# Nanobody mutations against a large polyvalent protein associated domain-containing protein

The target was a large polyvalent protein associated domain-containing protein from Oscillospiraceae, possibly just one domain of it.

Target sequence: MILTINEDAYRFKTLSEFKSSMSRGGDVEFKWKGTDYTLSSIWPNEKMKFSIGPCTRVEKDCTVYDTVDELLEYKVGGDRLRDIITQAEIIDRTL

Starting nanobody, numbered sequentially along the chain: QVQLQESGGGLVQPGGSLRLSCAASGLIFFLHTRSWYRQAPGKERELVATTDVFGTSLQYADSVKGRFTISRDNAKNTVSLQMNSLKPEDTAVYYCNLEKRLYDGPLHYWGQGTQVTVSS

A model of the two together, with the target as the first chain:
Amino acid sequence: MILTINEDAYRFKTLSEFKSSMSRGGDVEFKWKGTDYTLSSIWPNEKMKFSIGPCTRVEKDCTVYDTVDELLEYKVGGDRLRDIITQAEIIDRTL
Amino acid sequence: QVQLQESGGGLVQPGGSLRLSCAASGLIFFLHTRSWYRQAPGKERELVATTDVFGTSLQYADSVKGRFTISRDNAKNTVSLQMNSLKPEDTAVYYCNLEKRLYDGPLHYWGQGTQVTVSS
Repeated sequence: MILTINEDAYRFKTLSEFKSSMSRGGDVEFKWKGTDYTLSSIWPNEKMKFSIGPCTRVEKDCTVYDTVDELLEYKVGGDRLRDIITQAEIIDRTL
Repeated sequence: QVQLQESGGGLVQPGGSLRLSCAASGLIFFLHTRSWYRQAPGKERELVATTDVFGTSLQYADSVKGRFTISRDNAKNTVSLQMNSLKPEDTAVYYCNLEKRLYDGPLHYWGQGTQVTVSS
């Protein structure tokens, strides 16, 4: 019962909620079609940017975007992030 | 959620060495600034060593430069502190810290601490 509450707290119900979380500087770990992805705000040269890729520890596997709108066009296994993020399993995120 | 567990503390003679380790679980470890702090009895907690998100900047307290080395292993979600040429003034509880920069301020995560005692 308690675990169900935590899963609901992580889920993004709307794209607006997702954009707000990312603009605040939040991080997300999510699963889509059996693959884990890492999505992060980062601060190169004091400017917030957004990094996304499969859950790996290798920087070259990540793509960096300047804006959340550009980030939303990232292809997650052939699907656009904007189309799937509200339905994806959120493993963990900044609340 | 992020959880941190320190290990490697203990009693050592002056001139000896210890290696502290901090294992992290939860949200992506490599996306946080990683630091070691210490607190001796009656003193405020002080920064000992830090490495930024990408490992491109390493900072050390003046009192430990040349003797301590911070390192990380992103594959194992760990950060370590190699402490060489230990002195009695290094005696303290050592804490692992992760920091995530947010728009409205930093978010810190702390371990429970591990005791380091340097004594004859």

All structures here were modeled, and every ranking is a computed prediction of binding rather than a measurement.

## 1. L31V and D104I

Mutating the binder with L31V in CDR1 and D104I in CDR3 gave a lower rank than the starting design, the first incumbent. Leu31 had only grazed the target's Thr38 and Ser40, and Asp104 its Arg24. Removing the acid may have cost some attraction to that arginine, but the mutant had no reliable pose to show it.

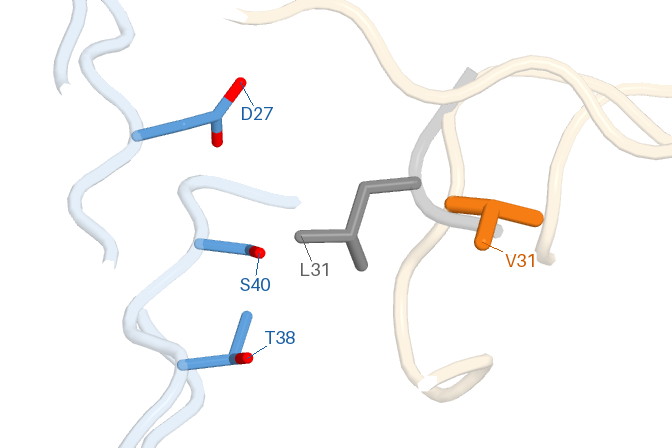
L31V near target Asp27, Thr38 and Ser40, with the old side chain gray, the new one orange and target residues blue. In every panel, a dashed line is a polar contact in that particular model; the text goes by what most predictions agree on, which may be fewer bonds.

## 2. F54A and D104Y

With F54A in CDR2 and D104Y in CDR3, the mutant ranked lower. Phe54 had packed against the target's Glu59, a contact alanine is probably too small to keep, and position 104 again lost its charge near the target's Arg24. The model could not place the mutant confidently.

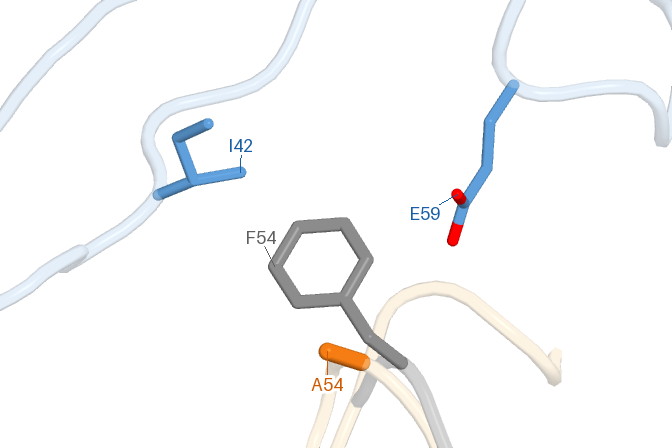
F54A, laid onto the earlier design's pose, with target Ile42 and Glu59.

## 3. I28L and L102I

I28L in CDR1 and L102I in CDR3 ranked below the incumbent. Ile28 had rested on the target's Thr38, and Leu102 on its Gly25. Both swaps only moved a side-chain branch, yet the pose became uncertain, suggesting that shape mattered at one or both sites.

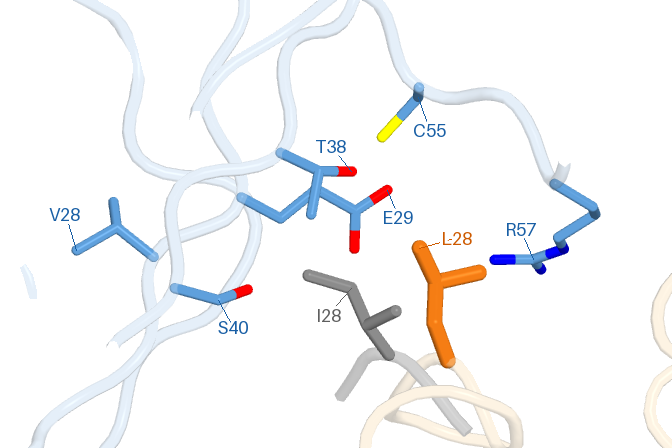
I28L, laid onto the earlier design's pose, among target Val28, Glu29, Thr38, Ser40 and Arg57.

## 4. L27D and F54Y

The rank fell with L27D in CDR1 and F54Y. The binder's Leu27 had packed on the target's Asp27, Asp92 and Arg93, with a backbone hydrogen bond to Asp92. A new acid could have been repelled by those aspartates, while Tyr54 added a hydroxyl to the ring that had met the target's Glu59. No dependable pose emerged.

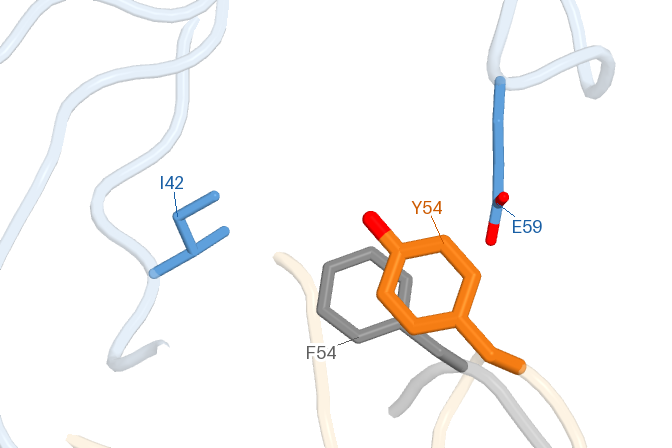
F54Y, laid onto the earlier design's pose, with target Ile42 and Glu59.

## 5. V53E and L58T

The CDR2 pair V53E and L58T ranked higher and became the incumbent. Val53 had made no consistent contact, whereas Glu53 hydrogen-bonded to the backbone of the target's Trp43. Position 58 had no stable contact before or after. The binder's Phe54 moved from target Glu59 onto Trp43 and Pro44, and its Gln1 gained a backbone hydrogen bond to target Asp92. Glutamate's longer, polar reach plausibly helped, though neither mutation was tested alone.

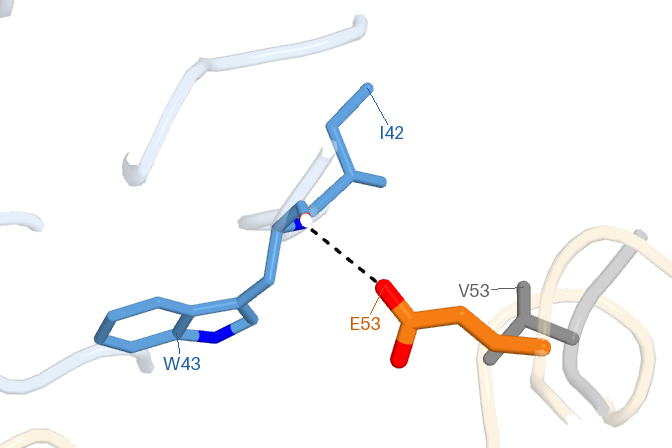
V53E beside target Ile42 and Trp43.

## 6. E53G and L107A

Combining E53G with L107A in CDR3 lowered the rank. Glycine removed the side chain that had bonded to the target's Trp43 backbone, and alanine shortened a leucine that had brushed its Thr94. The missing bond was a possible cause, but the mutant's placement was uncertain.

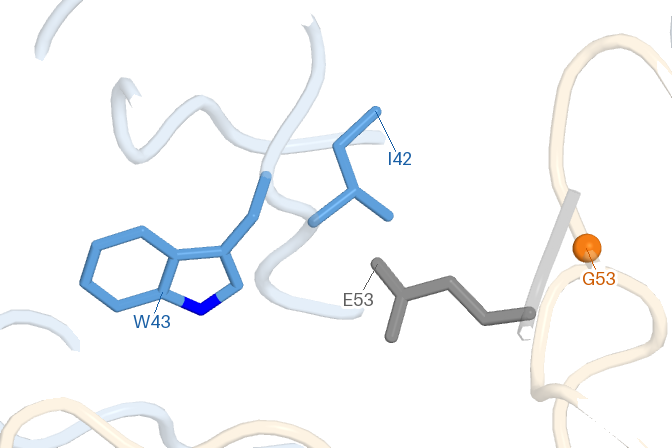
E53G beside target Ile42 and Trp43.

## 7. F54D and L107Y

F54D with L107Y also ranked lower. A small charged group replaced the ring lying on the target's Trp43 and Pro44, probably a poor match for those largely nonpolar surfaces. Tyr107 added bulk near the target's Thr94. The model settled on no clear pose.

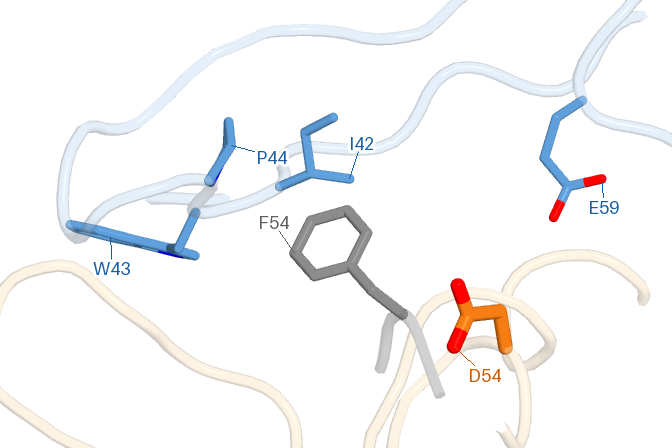
F54D near target Ile42, Trp43, Pro44 and Glu59.

## 8. L27V and F54L

The mutant carrying L27V and F54L ranked beneath the incumbent. Leu27 had packed on the target's Asp27 and Asp92, but Val27 only skimmed its Glu29. Leu54 left the target's Trp43 and Pro44 for a faint touch on Glu59. The binder's framework Asn74 gained packing on target Arg57, apparently too little to compensate.

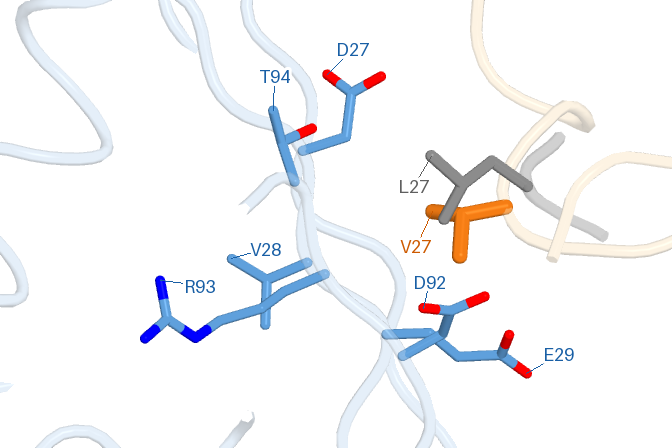
L27V near target Asp27, Glu29, Asp92 and Arg93.

## 9. F54V and R101Y

F54V and the CDR3 mutation R101Y ranked far lower. Arg101 had formed a salt bridge with the target's Glu46, packed on its Trp43 and made a backbone hydrogen bond to that tryptophan. Tyrosine cannot supply the positive charge, and valine offered less surface than Phe54 had laid on target Trp43 and Pro44. Either could have contributed, and no trustworthy pose was found.

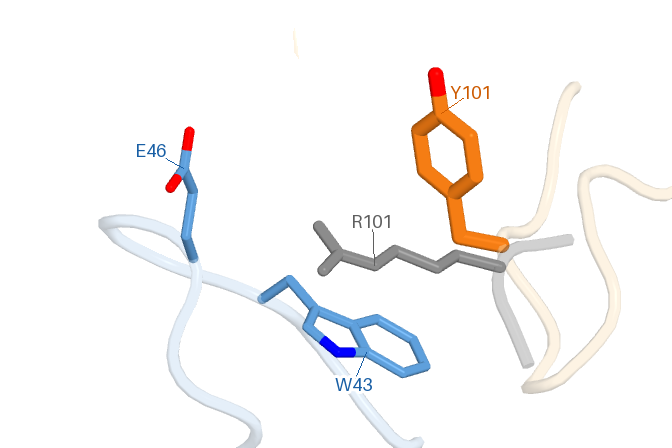
R101Y beside target Trp43 and Glu46.

## 10. F54M and L102Y

A lower rank followed F54M and L102Y. Flexible methionine replaced the ring on the target's Trp43 and Pro44, while a larger aromatic replaced the leucine on its Gly25. Without a confident pose, the two effects could not be separated.

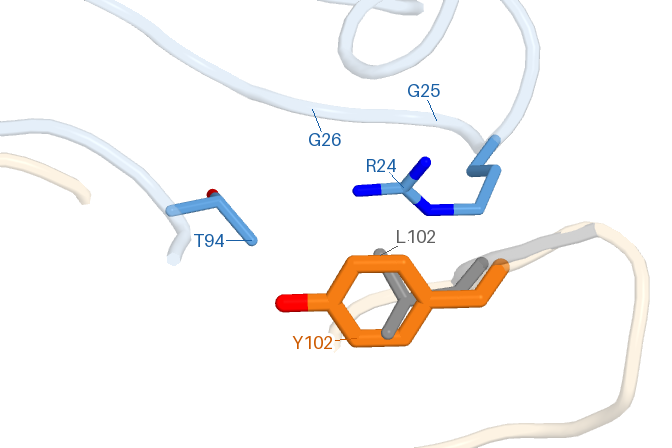
L102Y near target Arg24, Gly25, Gly26 and Thr94.

## 11. F54L and L102Q

Pairing F54L with L102Q sent the rank far lower and left the pose unresolved. F54L had accompanied a smaller drop in mutant 8, which cast some suspicion on Gln102. Its polar amide may have covered the target's Gly25 less well than leucine had.

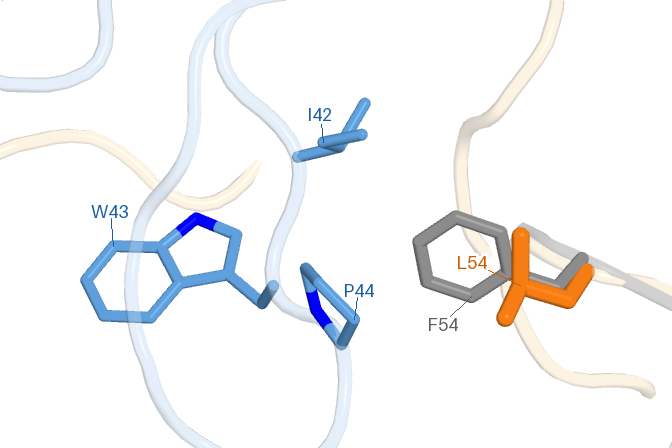
F54L, laid onto the earlier design's pose, with target Ile42, Trp43 and Pro44.

## 12. R34M and Y103V

R34M in CDR1 and Y103V in CDR3 ranked higher, and both were carried forward. Position 34 had no consistent target contact either way. Val103 kept the tyrosine's packing and main-chain hydrogen bond with the target's Arg24, and added packing on its Trp43 and Met48. A compact hydrophobic group may have fitted there better, although Met34 could have acted indirectly.

The binder's Phe29 also gained packing on target Glu29. Meanwhile, Phe54 left the target's Trp43 and Pro44, and Arg101 lost its backbone bond to Trp43.

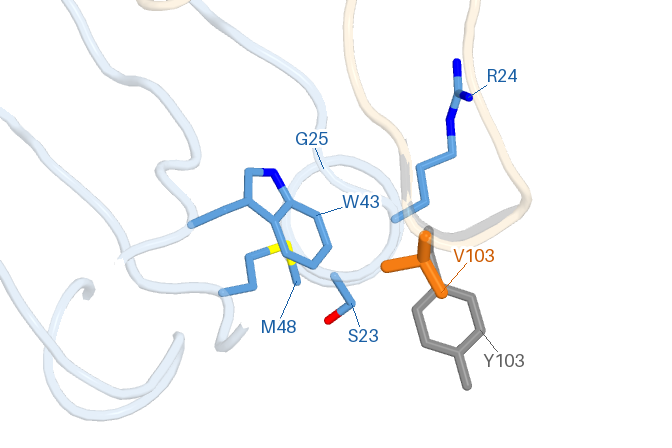
Y103V among target Ser23, Arg24, Gly25, Trp43 and Met48.

## 13. L102Y and L107V

Together, L102Y and L107V ranked lower than the new incumbent. Leu102 had packed on the target's Arg24 and Gly25. Tyr102 covered Gly25 and Thr94 instead, and Val107 lost leucine's light touch on Thr94.

The binder's Phe29 came away from target Glu29 and Thr38, and Lys100 stopped packing on target Asp27. These losses may have outweighed the gains: the binder's Ile28 on target Asp27, Phe54 on Glu59 and Arg101's restored backbone bond to Trp43.

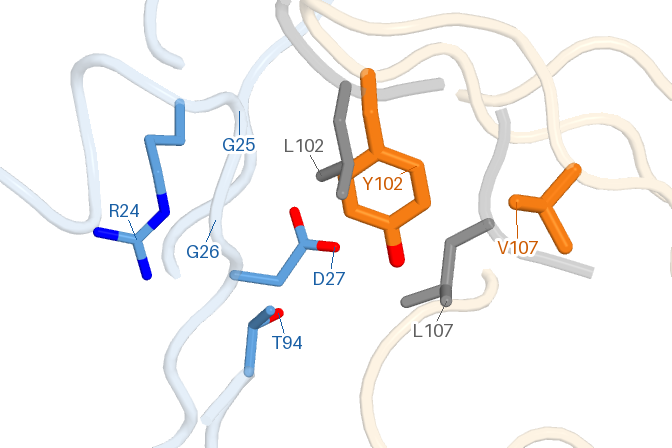
L102Y and L107V near target Arg24, Gly25, Asp27 and Thr94.

## 14. G26E and R101N

The rank dropped far lower with G26E in CDR1 and R101N, and no reliable pose remained. Asparagine, short and neutral, could not reproduce Arg101's salt bridge to the target's Glu46 and probably offered less to its Trp43. Glu26 also put an acid where glycine had grazed the target's Asp92.

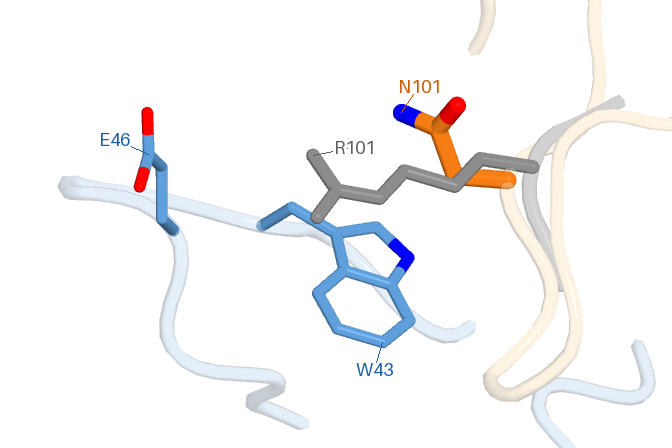
R101N beside target Trp43 and Glu46.

## 15. L27S and L102Y

L27S with L102Y ranked far higher and took over as the incumbent. The pose shifted. Leu27 had packed on the target's Asp27, Asp92, Arg93 and Thr94, while Ser27 made no lasting contact. The binder's Phe29 moved onto target Asp92 and Arg93, leaving Thr38, and its Phe30 gained packing on target Asp27.

Tyr102 traded leucine's contact with target Arg24 for Thr94, kept Gly25 and hydrogen-bonded to Asp27. The binder lost Gln1's bond to target Asp92 and Lys100's bond to the Gly25 backbone.

Because L102Y had appeared in two lower-ranked mutants, its value probably depended on context. Shrinking position 27 may have made room for the aromatic rings, though L27S was never tested alone.

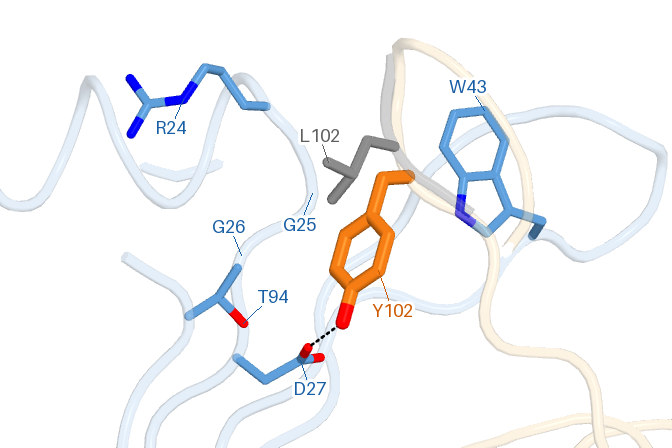
L102Y among target Arg24, Gly25, Asp27, Trp43 and Thr94.

## 16. D52N and P106S

D52N in CDR2 and P106S in CDR3 left the mutant ranked lower. Neither position held a stable target contact before or after. The binder's Tyr102 lost its hydrogen bond to target Asp27, while Glu53 bonded to the target's Trp43 backbone and Asn74 gained a backbone bond to Arg57. Removing proline may have loosened CDR3, but the contacts did not clearly explain the drop.

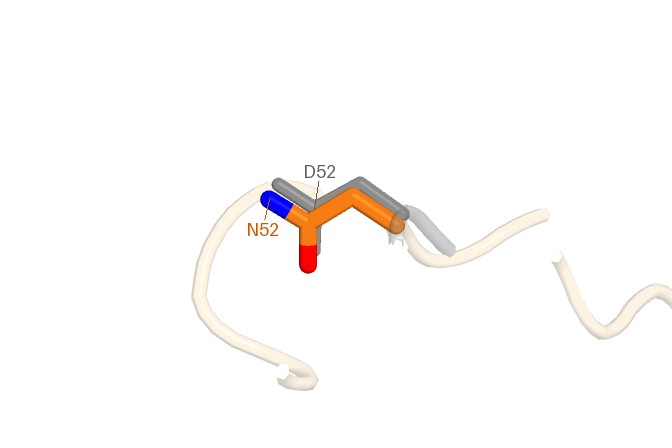
D52N, with no target residue close enough to be drawn.

## 17. L31Q and R101Y

The L31Q and R101Y mutant ranked far below the incumbent. By now Leu31 packed on the target's Ser40, Ile42 and Arg57, with a backbone hydrogen bond to Ser40. Glutamine made that side chain polar, and Tyr101 again removed the charge paired with the target's Glu46. Both plausibly hurt, though the pose was too uncertain to tell.

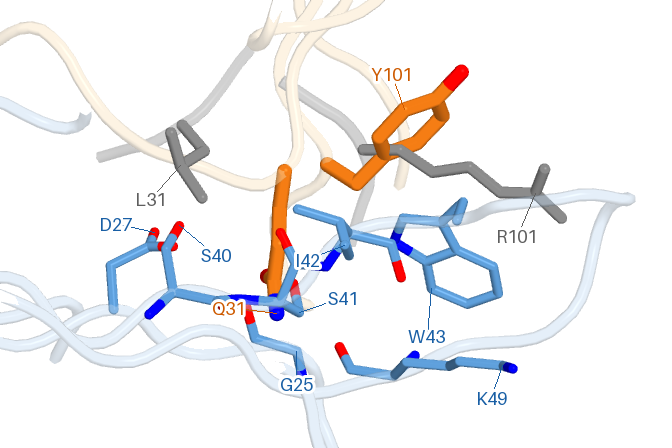
L31Q and R101Y, laid onto the earlier design's pose, near target Ser40, Ser41, Ile42 and Trp43.

## The highest-ranked design

Mutant 15 was the best overall, ranking far higher than the start with a confidently predicted interface. It carried L27S, R34M, V53E, L58T, L102Y and Y103V.

Final sequence: QVQLQESGGGLVQPGGSLRLSCAASGSIFFLHTMSWYRQAPGKERELVATTDEFGTSTQYADSVKGRFTISRDNAKNTVSLQMNSLKPEDTAVYYCNLEKRYVDGPLHYWGQGTQVTVSS

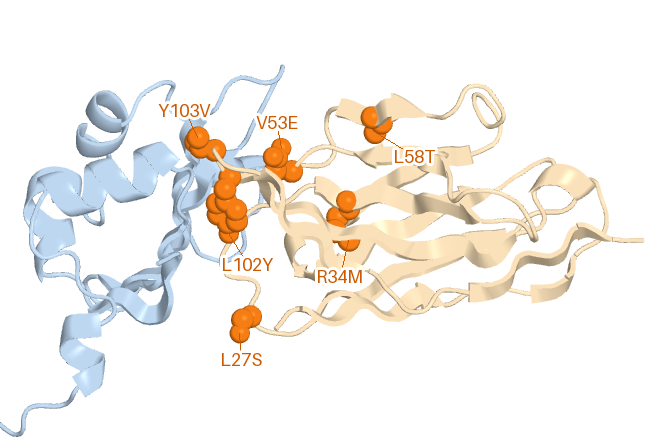
The whole final complex, with the target pale blue, the binder pale orange and side chains that differ from the start as orange spheres.

## What the predictions favor

In CDR3, the predictions favor two positive charges. The binder's Lys100 formed a salt bridge with target Asp27 and hydrogen bonds with Ser41, though it was never varied. Arg101 paired with target Glu46 and packed on Trp43, and every mutant replacing it ranked far lower. Next to these, the models favor a compact hydrophobe at 103 against target Arg24, Trp43 and Met48, and a tyrosine at 102 that can bond to target Asp27.

In CDR1, that tyrosine was favored only alongside the small Ser27, with the binder's Phe29 and Phe30 covering the area around target Asp27. Leu31 supplied hydrophobic packing on target Ile42. The binder's Ile28 backbone and framework Asn74 and Asn77 formed hydrogen bonds with target Arg57.

In CDR2, the predictions favor Glu53, which ended up packed on target Ile42, and Phe54, which finished against target Glu59 and Cys62. Every replacement of Phe54 ranked lower, even as its partners changed.

The results argue against neutralizing binder position 101, replacing Phe54 or Leu31, and adding acids at 26 or 27 near target Asp92. All mutations came in pairs, so each single-position preference remains an inference.